Researcher: What surface does this minibinder cover on its target, 60S ribosomal protein L20?

Target: MLMSRLNEYQVIGRRLPTESVPEPKLYRMRIFAPNVVVAKSRYWYFLQKLHKVKKASGEIVSANVIAEARPTKVKTFGIWIRYESRSGIHNMYKEYRDVTRVGAVETMYQDLAARHRARFRNIHILKVVELEKTDDVKRQYVKQYLTKDLKFPMPHRIQKSAKLFAPNAPSTFY

Starting binder: HEEFSEEEREFFRLLERLFEAMERRERSGGGNPELEEEVERLFEELLRFMEEHPDDSYFFTVINPQ

The two are predicted to dock like this:
């Protein structure tokens, strides 16, 4: 799948109500996808795999785009990733600077595709957070850019550093 | 120094156990009641954890319909 422009969707669904369970729990997923159809498909893929909830035995209550609150401010995003390769399962933590969560995630997908030929379907995003304080930055190379010369934001420089994926692949600008 | 909080470590541990159980069920071709019960138990454990430690930054959460 070519990495087209992504959106972040909040998809909320549940099992259909029954006489014994008139108000089932709601399951909420945050999904990065190019459109709502793909987002809903990934929601059902996960639930069917997990719980054997068929589309006919459940319903999507809402599916909407999550907008970036401050799309002009450069932030650092921490992304927890589970990646399936031929050699096994890899759990990774990566940090990216960008003005949007979606932008950071797009950079992450490009990074994994370039370094590991990882396909979109083999990459599972487990958590994405915005790091609010410099001391929350867990990667030395990102912390170095935050401290040294960033008076204000250089997303393309951080993208180059973030392309050095994994803890043992620091920025090319040592 | 700890790079992940205790809650984050527990979430990822539960999730990993769940994924491993789902893979075992898939390899058996389904229909094994012991494996089905294990997946259900681990999923319920994950749901309880998420209800006790709400955090909307995870890709999957549960919402009570109150």
């Amino acid at each position: 799948m070519l990495m087209s422009r992504l959106n972040e969707y909040q998809v909320i669904g549940r099992r259909l109500p029954t006489e014994s369970v008139p108000e089932p729990k709601l399951y909420r997923m945050r999904i990065f996808a190019p459109n709502v159809v793909v987002a809903k498909s990934r929601y059902w893929y996960f639930l069917q795999k997990l719980h054997k909830v068929k589309k006919a035995s459940g319903e999507i209550v809402s599916a909407n785009v999550i907008a970036e609150a401050r799309p002009t401010k450069v932030k650092t995003f921490g992304i927890w990733i589970r990646y399936e390769s031929r050699s096994g399962i890899h759990n990774m933590y990566k940090e990216y600077r960008d003005v949007t969560r979606v932008g950071a995630v797009e950079t992450m997908y490009q990074d994994l595709a370039a370094r590991h030929r990882a396909r979109f379907r083999n990459i599972h995003i487990l958590k994405v957070v915005e790091l609010e304080k410099t001391d929350d930055v867990k990667r030395q190379y990102v912390k170095q850019y935050l401290t040294k010369d960033l008076k204000f934001p250089m997303p393309h420089r951080i993208q180059k550093s973030a392309k050095l994926f994994a803890p043992n692949a620091p920025s090319t600008f040592y | 120094h700890e790079e992940f909080s205790e809650e984050e470590r527990e979430f990822f541990r539960l999730l990993e156990r769940l994924f491993e159980a789902m893979e075992r069920r898939e390899r058996s071709g389904g229909g094994n009641p012991e494996l089905e019960e294990e997946v259900e138990r681990l999923f319920e454990e994950l749901l309880r954890f998420m209800e006790e430690h709400p955090d909307d930054s995870y890709f999957f959460t549960v919402i009570n319909p109150q």

Modeller: It covers strands around target R28 and L126 and a helix bearing F46 and L50, a hydrophobic patch ringed by lysines and arginines. Two binder helices rest there, and a binder strand pairs with target L26 and R28. Every structure and outcome here is computed, with nothing measured.

Researcher: The first round is F4K+S57D. Binder F4, in the first helix, packs against target W80 and Y93; loop residue S57 touches target K127 and pairs backbones with V128. Is this a better binder?

Modeller: Yes, it is predicted to be, and becomes the running best. K4 has no stable partner, while D57 keeps the serine's contacts and adds salt bridges to target R30 and R101. An acid probably suits these arginines, though neither substitution is tested alone.

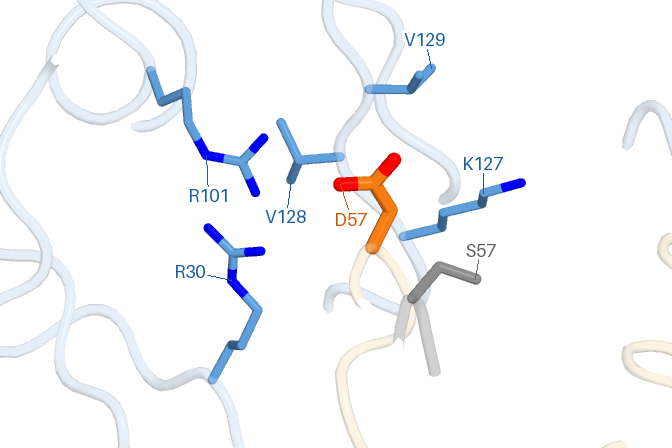
S57D beside target R30, R101, K127 and V128, with the old side chain gray, the new orange and target residues blue. The close-ups each come from a single predicted structure, whose polar contacts are dashed; only those that persist from model to model count as bonds in the text.

Researcher: In the binder's helices, E8 forms a salt bridge with target K127, R25 hydrogen-bonds to the K49 and L50 backbone, and L47 rests on Y27. What does E8Q+R25Q+L47A do to binding?

Modeller: Nothing, by prediction, so the running best stands. Q8 hydrogen-bonds to target K127 and touches W80, Q25 lets go, and A47 only grazes Y27. The lost contacts seem dispensable, or Q8 compensates.

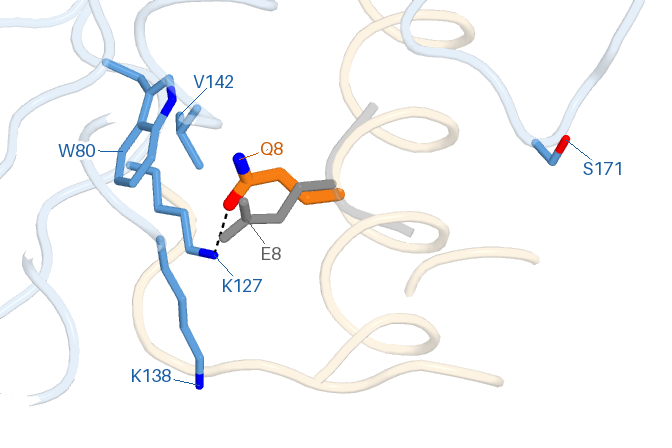
E8Q near target W80 and K127.

Researcher: How does R9A+F59L affect recognition? Binder R9 lies against target Y145. F59, just before the binder's strand, packs against target M29, F46 and L126 and pairs backbones with R30 and L126.

Modeller: Predicted recognition suffers badly, and the pair is dropped. No reliable placement emerges, so there are no contacts to interpret. Leucine may underfill the ring's space, but either substitution could be responsible.

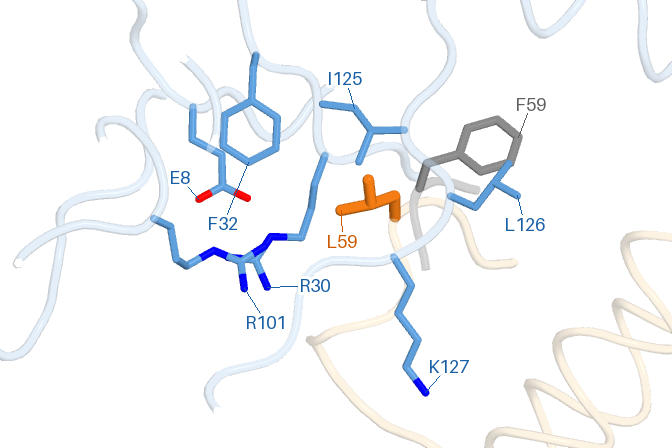
F59L with target R30, I125 and L126.

Researcher: What is the impact of R9I+F12V? Along the first helix, R9 touches target Y145, and F12 covers W80, L126 and K127.

Modeller: Strongly negative, the prediction says, so neither stays. I9 still meets target Y145, but V12 touches W80 and N91, losing L126 and K127. Valine is probably too short to span that patch.

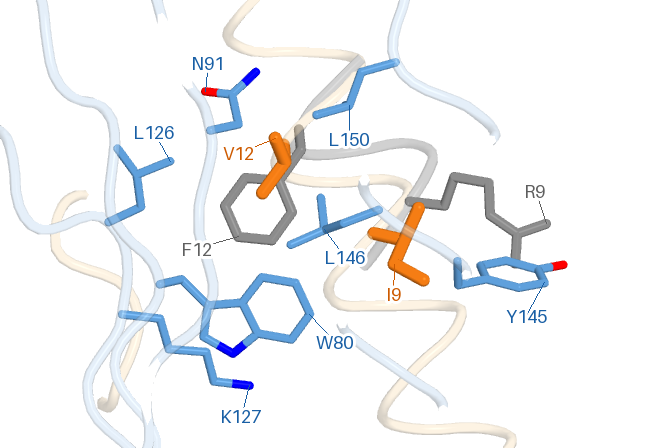
F12V and R9I near target W80, N91, L126 and Y145.

Researcher: Does E8D+E16I+F59L beat the running best? Binder E8 and E16, in the first helix, form salt bridges with target K127 and R82 respectively, and F59 sits against M29, F46 and L126.

Modeller: No, it is predicted to bind far more poorly and is discarded. Again the binder cannot be placed with confidence. F59L recurs, which is suspicious, but two salt-bridging residues also change.

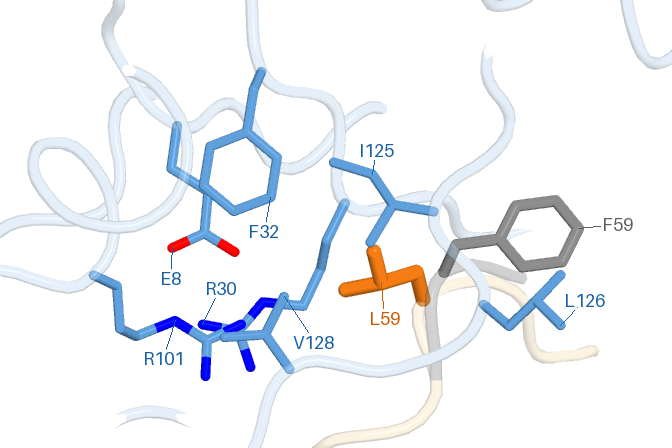
F59L among target R30, F32 and L126.

Researcher: Take R9A+M22A, where R9 meets target Y145 and M22, further along that helix, meets K49 and L50. A verdict on binding?

Modeller: Improvement, as modelled, making this the running best. A9 still touches target Y145 and A22 still touches K49, while binder F19 gains K49 and L50. Trimming methionine may make room for that ring. R9A is tolerated here, pointing to F59L in their earlier pairing.

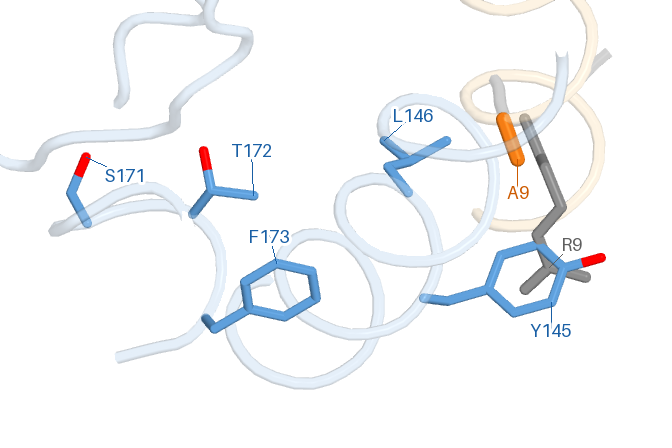
R9A beside target Y145 and L146.

Researcher: In the binder's loop, D56 hydrogen-bonds through its backbone to target R28 and R30, and Y58 leans on K127. What happens to recognition with D56A+Y58G?

Modeller: It is expected to suffer greatly, so the running best is unchanged. Both new residues scarcely reach the target, and binder D55 and D57 lose their salt bridges to target K127 and R30. Flexible glycine may loosen the loop, and alanine removes a charge suited to this basic surface.

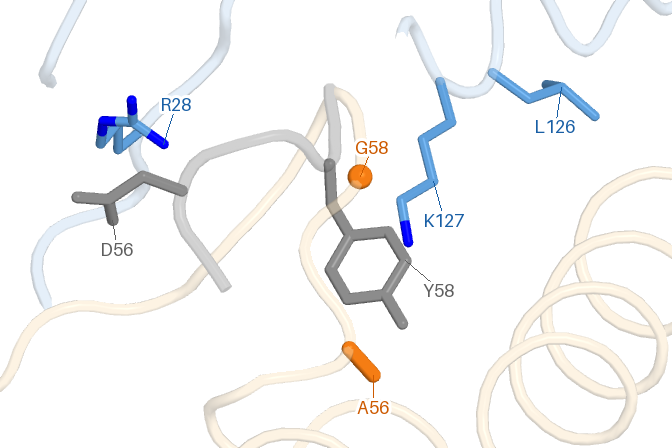
Y58G and D56A near target R28, L126 and K127.

Researcher: And the impact of Y58G+F59L? Y58 rests on target K127, and F59 now packs against F46 and L126.

Modeller: Very negative in the model, and it is set aside. The binder shifts, G58 hardly touches anything, and L59 loses target F46 and the L126 backbone pairing. Binder D57 also loses target R101. The two rings plausibly help position this loop.

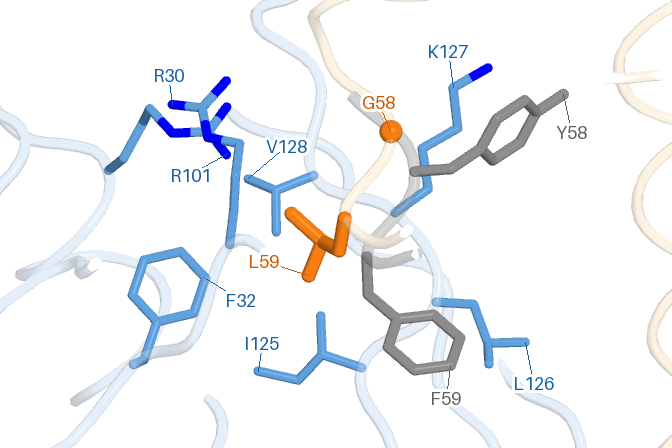
F59L and Y58G with target R30, R101, L126 and K127.

Researcher: On the second helix, E36 forms a salt bridge with target K52, and E51 with K25. Is E36D+E51R better than the running best?

Modeller: No, they are predicted to be on par, so nothing changes. D36 touches target K52 without the bridge, and R51 puts a positive charge near K25. These bridges apparently contribute little, perhaps because water competes for them.

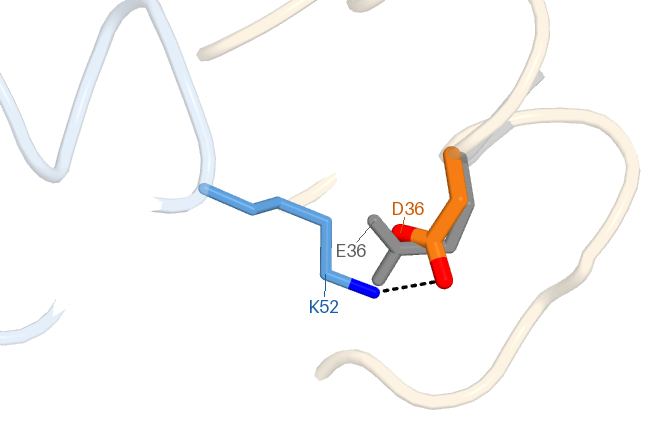
E36D beside target K52.

Researcher: In the first helix, S5 grazes target Y145, and R13 grazes D149 and L150. What is the consequence of S5V+R13L for binding?

Modeller: None is predicted, and the pair is not kept. V5 packs against target V142 and L13 against L150, but these hydrophobic contacts may be too peripheral to matter.

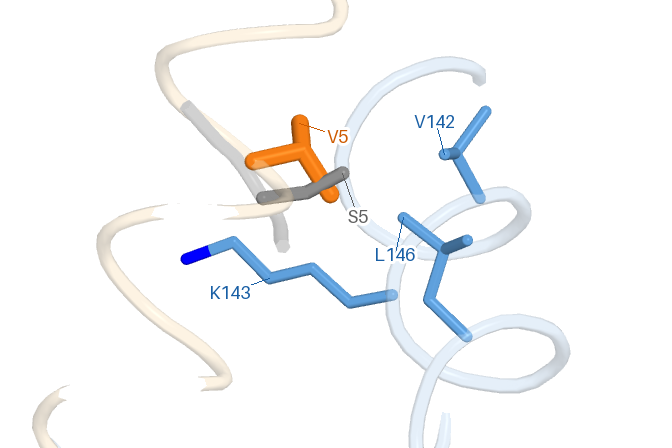
S5V near target V142, K143 and L146.

Researcher: Does E20Q+P65I alter recognition? E20, in the first helix, brushes target R82, and P65, in the tail, brushes E23 through L26.

Modeller: Computed recognition looks essentially the same, so the running best remains. Q20 stays marginal and I65 settles on target L26, apparently adding little.

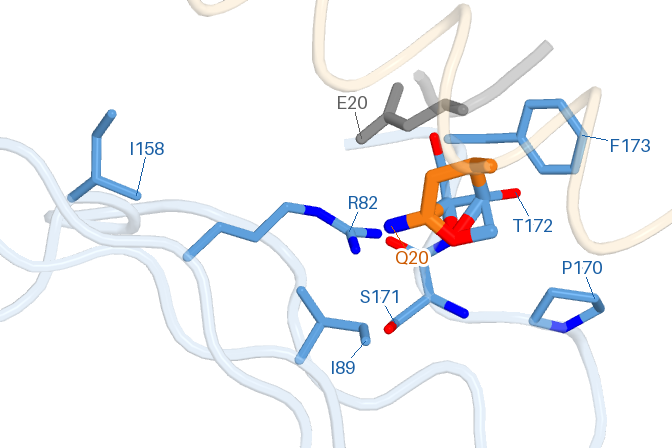
E20Q near target R82 and I89.

Researcher: What impact does R13Y+E51D have? R13 just reaches target D149 and L150, and E51 bridges to K25.

Modeller: Negligible, by prediction, and neither is adopted. Y13 finds no lasting partner, and the shorter D51 hardly reaches target K25. Both positions again seem permissive.

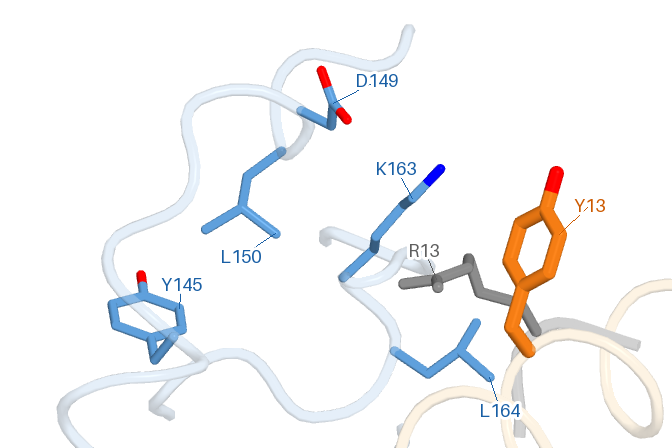
R13Y near target Y145, D149 and L150.

Researcher: Late in the first helix, E23 forms salt bridges with target K49 and R82, and R25 hydrogen-bonds to the K49 backbone. Terminal Q66 hydrogen-bonds to the target's own E23. Is E23Q+R25E+Q66K a better binder?

Modeller: No, it is predicted to be poorer and is dropped. E25 gains a bridge to target K52, but Q23 disengages, K66 barely makes contact, and binder E26 loses its bridge to target K49. Losing acidic partners for K49 is a plausible cause, though not isolated.

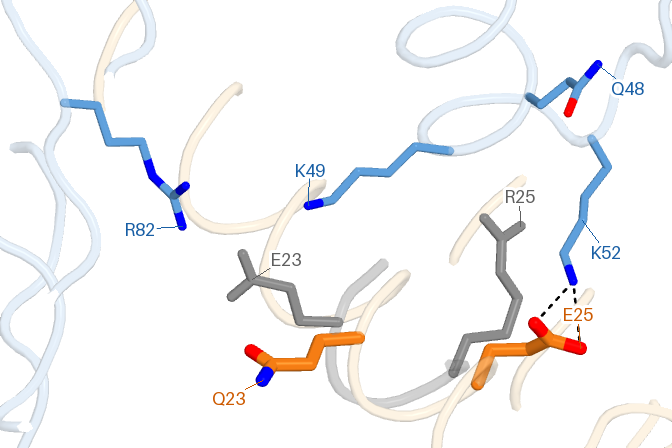
R25E and E23Q with target K49, K52 and R82.

Researcher: With A9 against target Y145 and F59 against F46 and L126, which word describes binding for A9S+F59L?

Modeller: Decline, predicted to be steep, so both are rejected. S9 leaves target Y145 and binder F19 loses target F46, yet L59 keeps the phenylalanine's partners. The contacts do not explain so large a drop; leucine may fill the space less well.

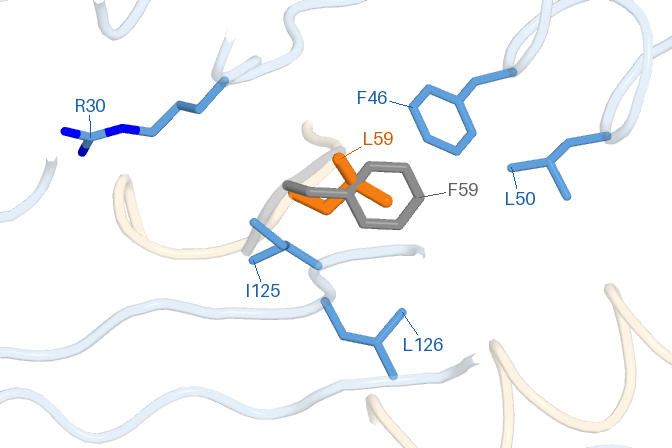
F59L near target R30, F46 and L126.

Researcher: How is recognition affected by H1W+E8Q+F59S? The binder's terminal H1 has no stable contact, E8 bridges to target K127, and F59 packs against F46 and L126.

Modeller: It suffers severely in the prediction, and the running best holds. W1 reaches target D136, and Q8 hydrogen-bonds to K127. S59 keeps the backbone pairing and adds hydrogen bonds but loses target F46. Since E8Q was tolerated earlier, the missing ring is the likelier cause.

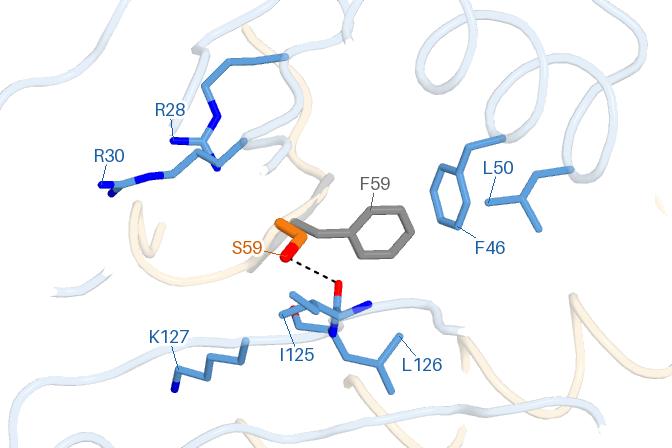
F59S with target R30, F46, I125 and L126.

Researcher: What is the impact of S5A+E8D+E16I? S5 grazes target Y145, E8 bridges to K127, and E16 to R82.

Modeller: Positive, as predicted, and it becomes the running best. A5 packs against target Y141, while D8 keeps the K127 bridge and hydrogen-bonds to Y141. I16 trades its bridge for target L126, L150 and F152, a hydrophobic cluster that should suit isoleucine. The credit cannot be divided, but the earlier setback with E8D+E16I now points toward F59L, albeit on a different background.

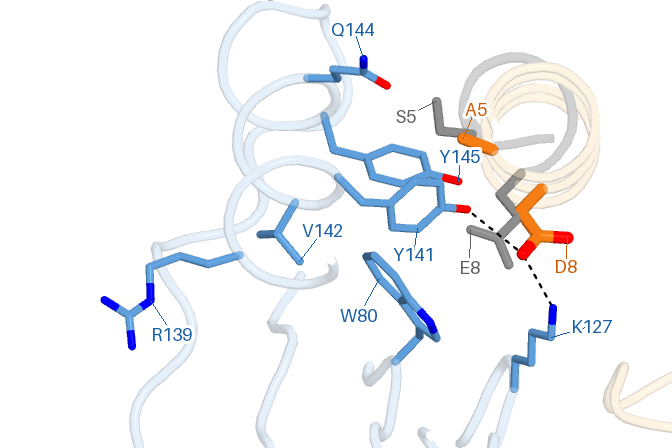
E8D and S5A near target K127, Y141 and Y145.

Researcher: Which design is best overall, and what does this target want?

Modeller: The best carries F4K+S5A+E8D+R9A+E16I+M22A+S57D. It has a confidently modelled interface and is predicted to bind far better than the start.

Final binder: HEEKAEEDAEFFRLLIRLFEAAERRERSGGGNPELEEEVERLFEELLRFMEEHPDDDYFFTVINPQ

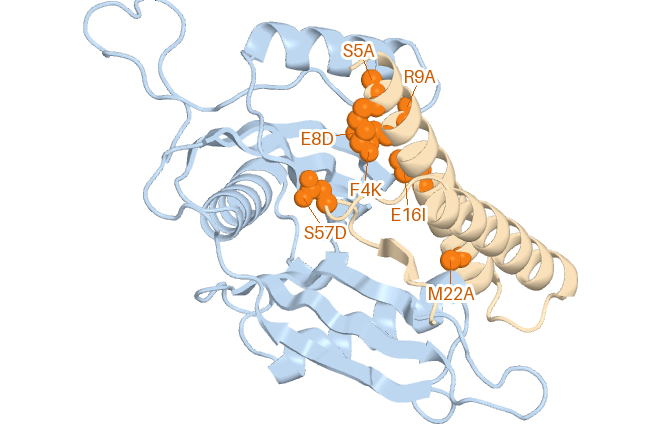
The final complex, with the target pale blue, the binder pale orange and side chains differing from the start as orange spheres.

Modeller: The predictions favor a hydrophobic centre: binder F59 against target F46 and L126, F12 across W80 and L126, F19 by F46 and L50, and I16 toward L150 and F152. Alanines suit binder positions 5, 9 and 22, and the strand stays paired with target L26 and R28.

Around that centre, they favor binder acids facing the target's basic residues: D57 toward R101, D8 toward K127, and E23 toward K49 and R82. Binder positions 13, 20, 36, 51 and 65 look tolerant. They argue against shrinking F59 or F12, putting glycine at 58, or neutralising E23, although each of those was only seen alongside other substitutions.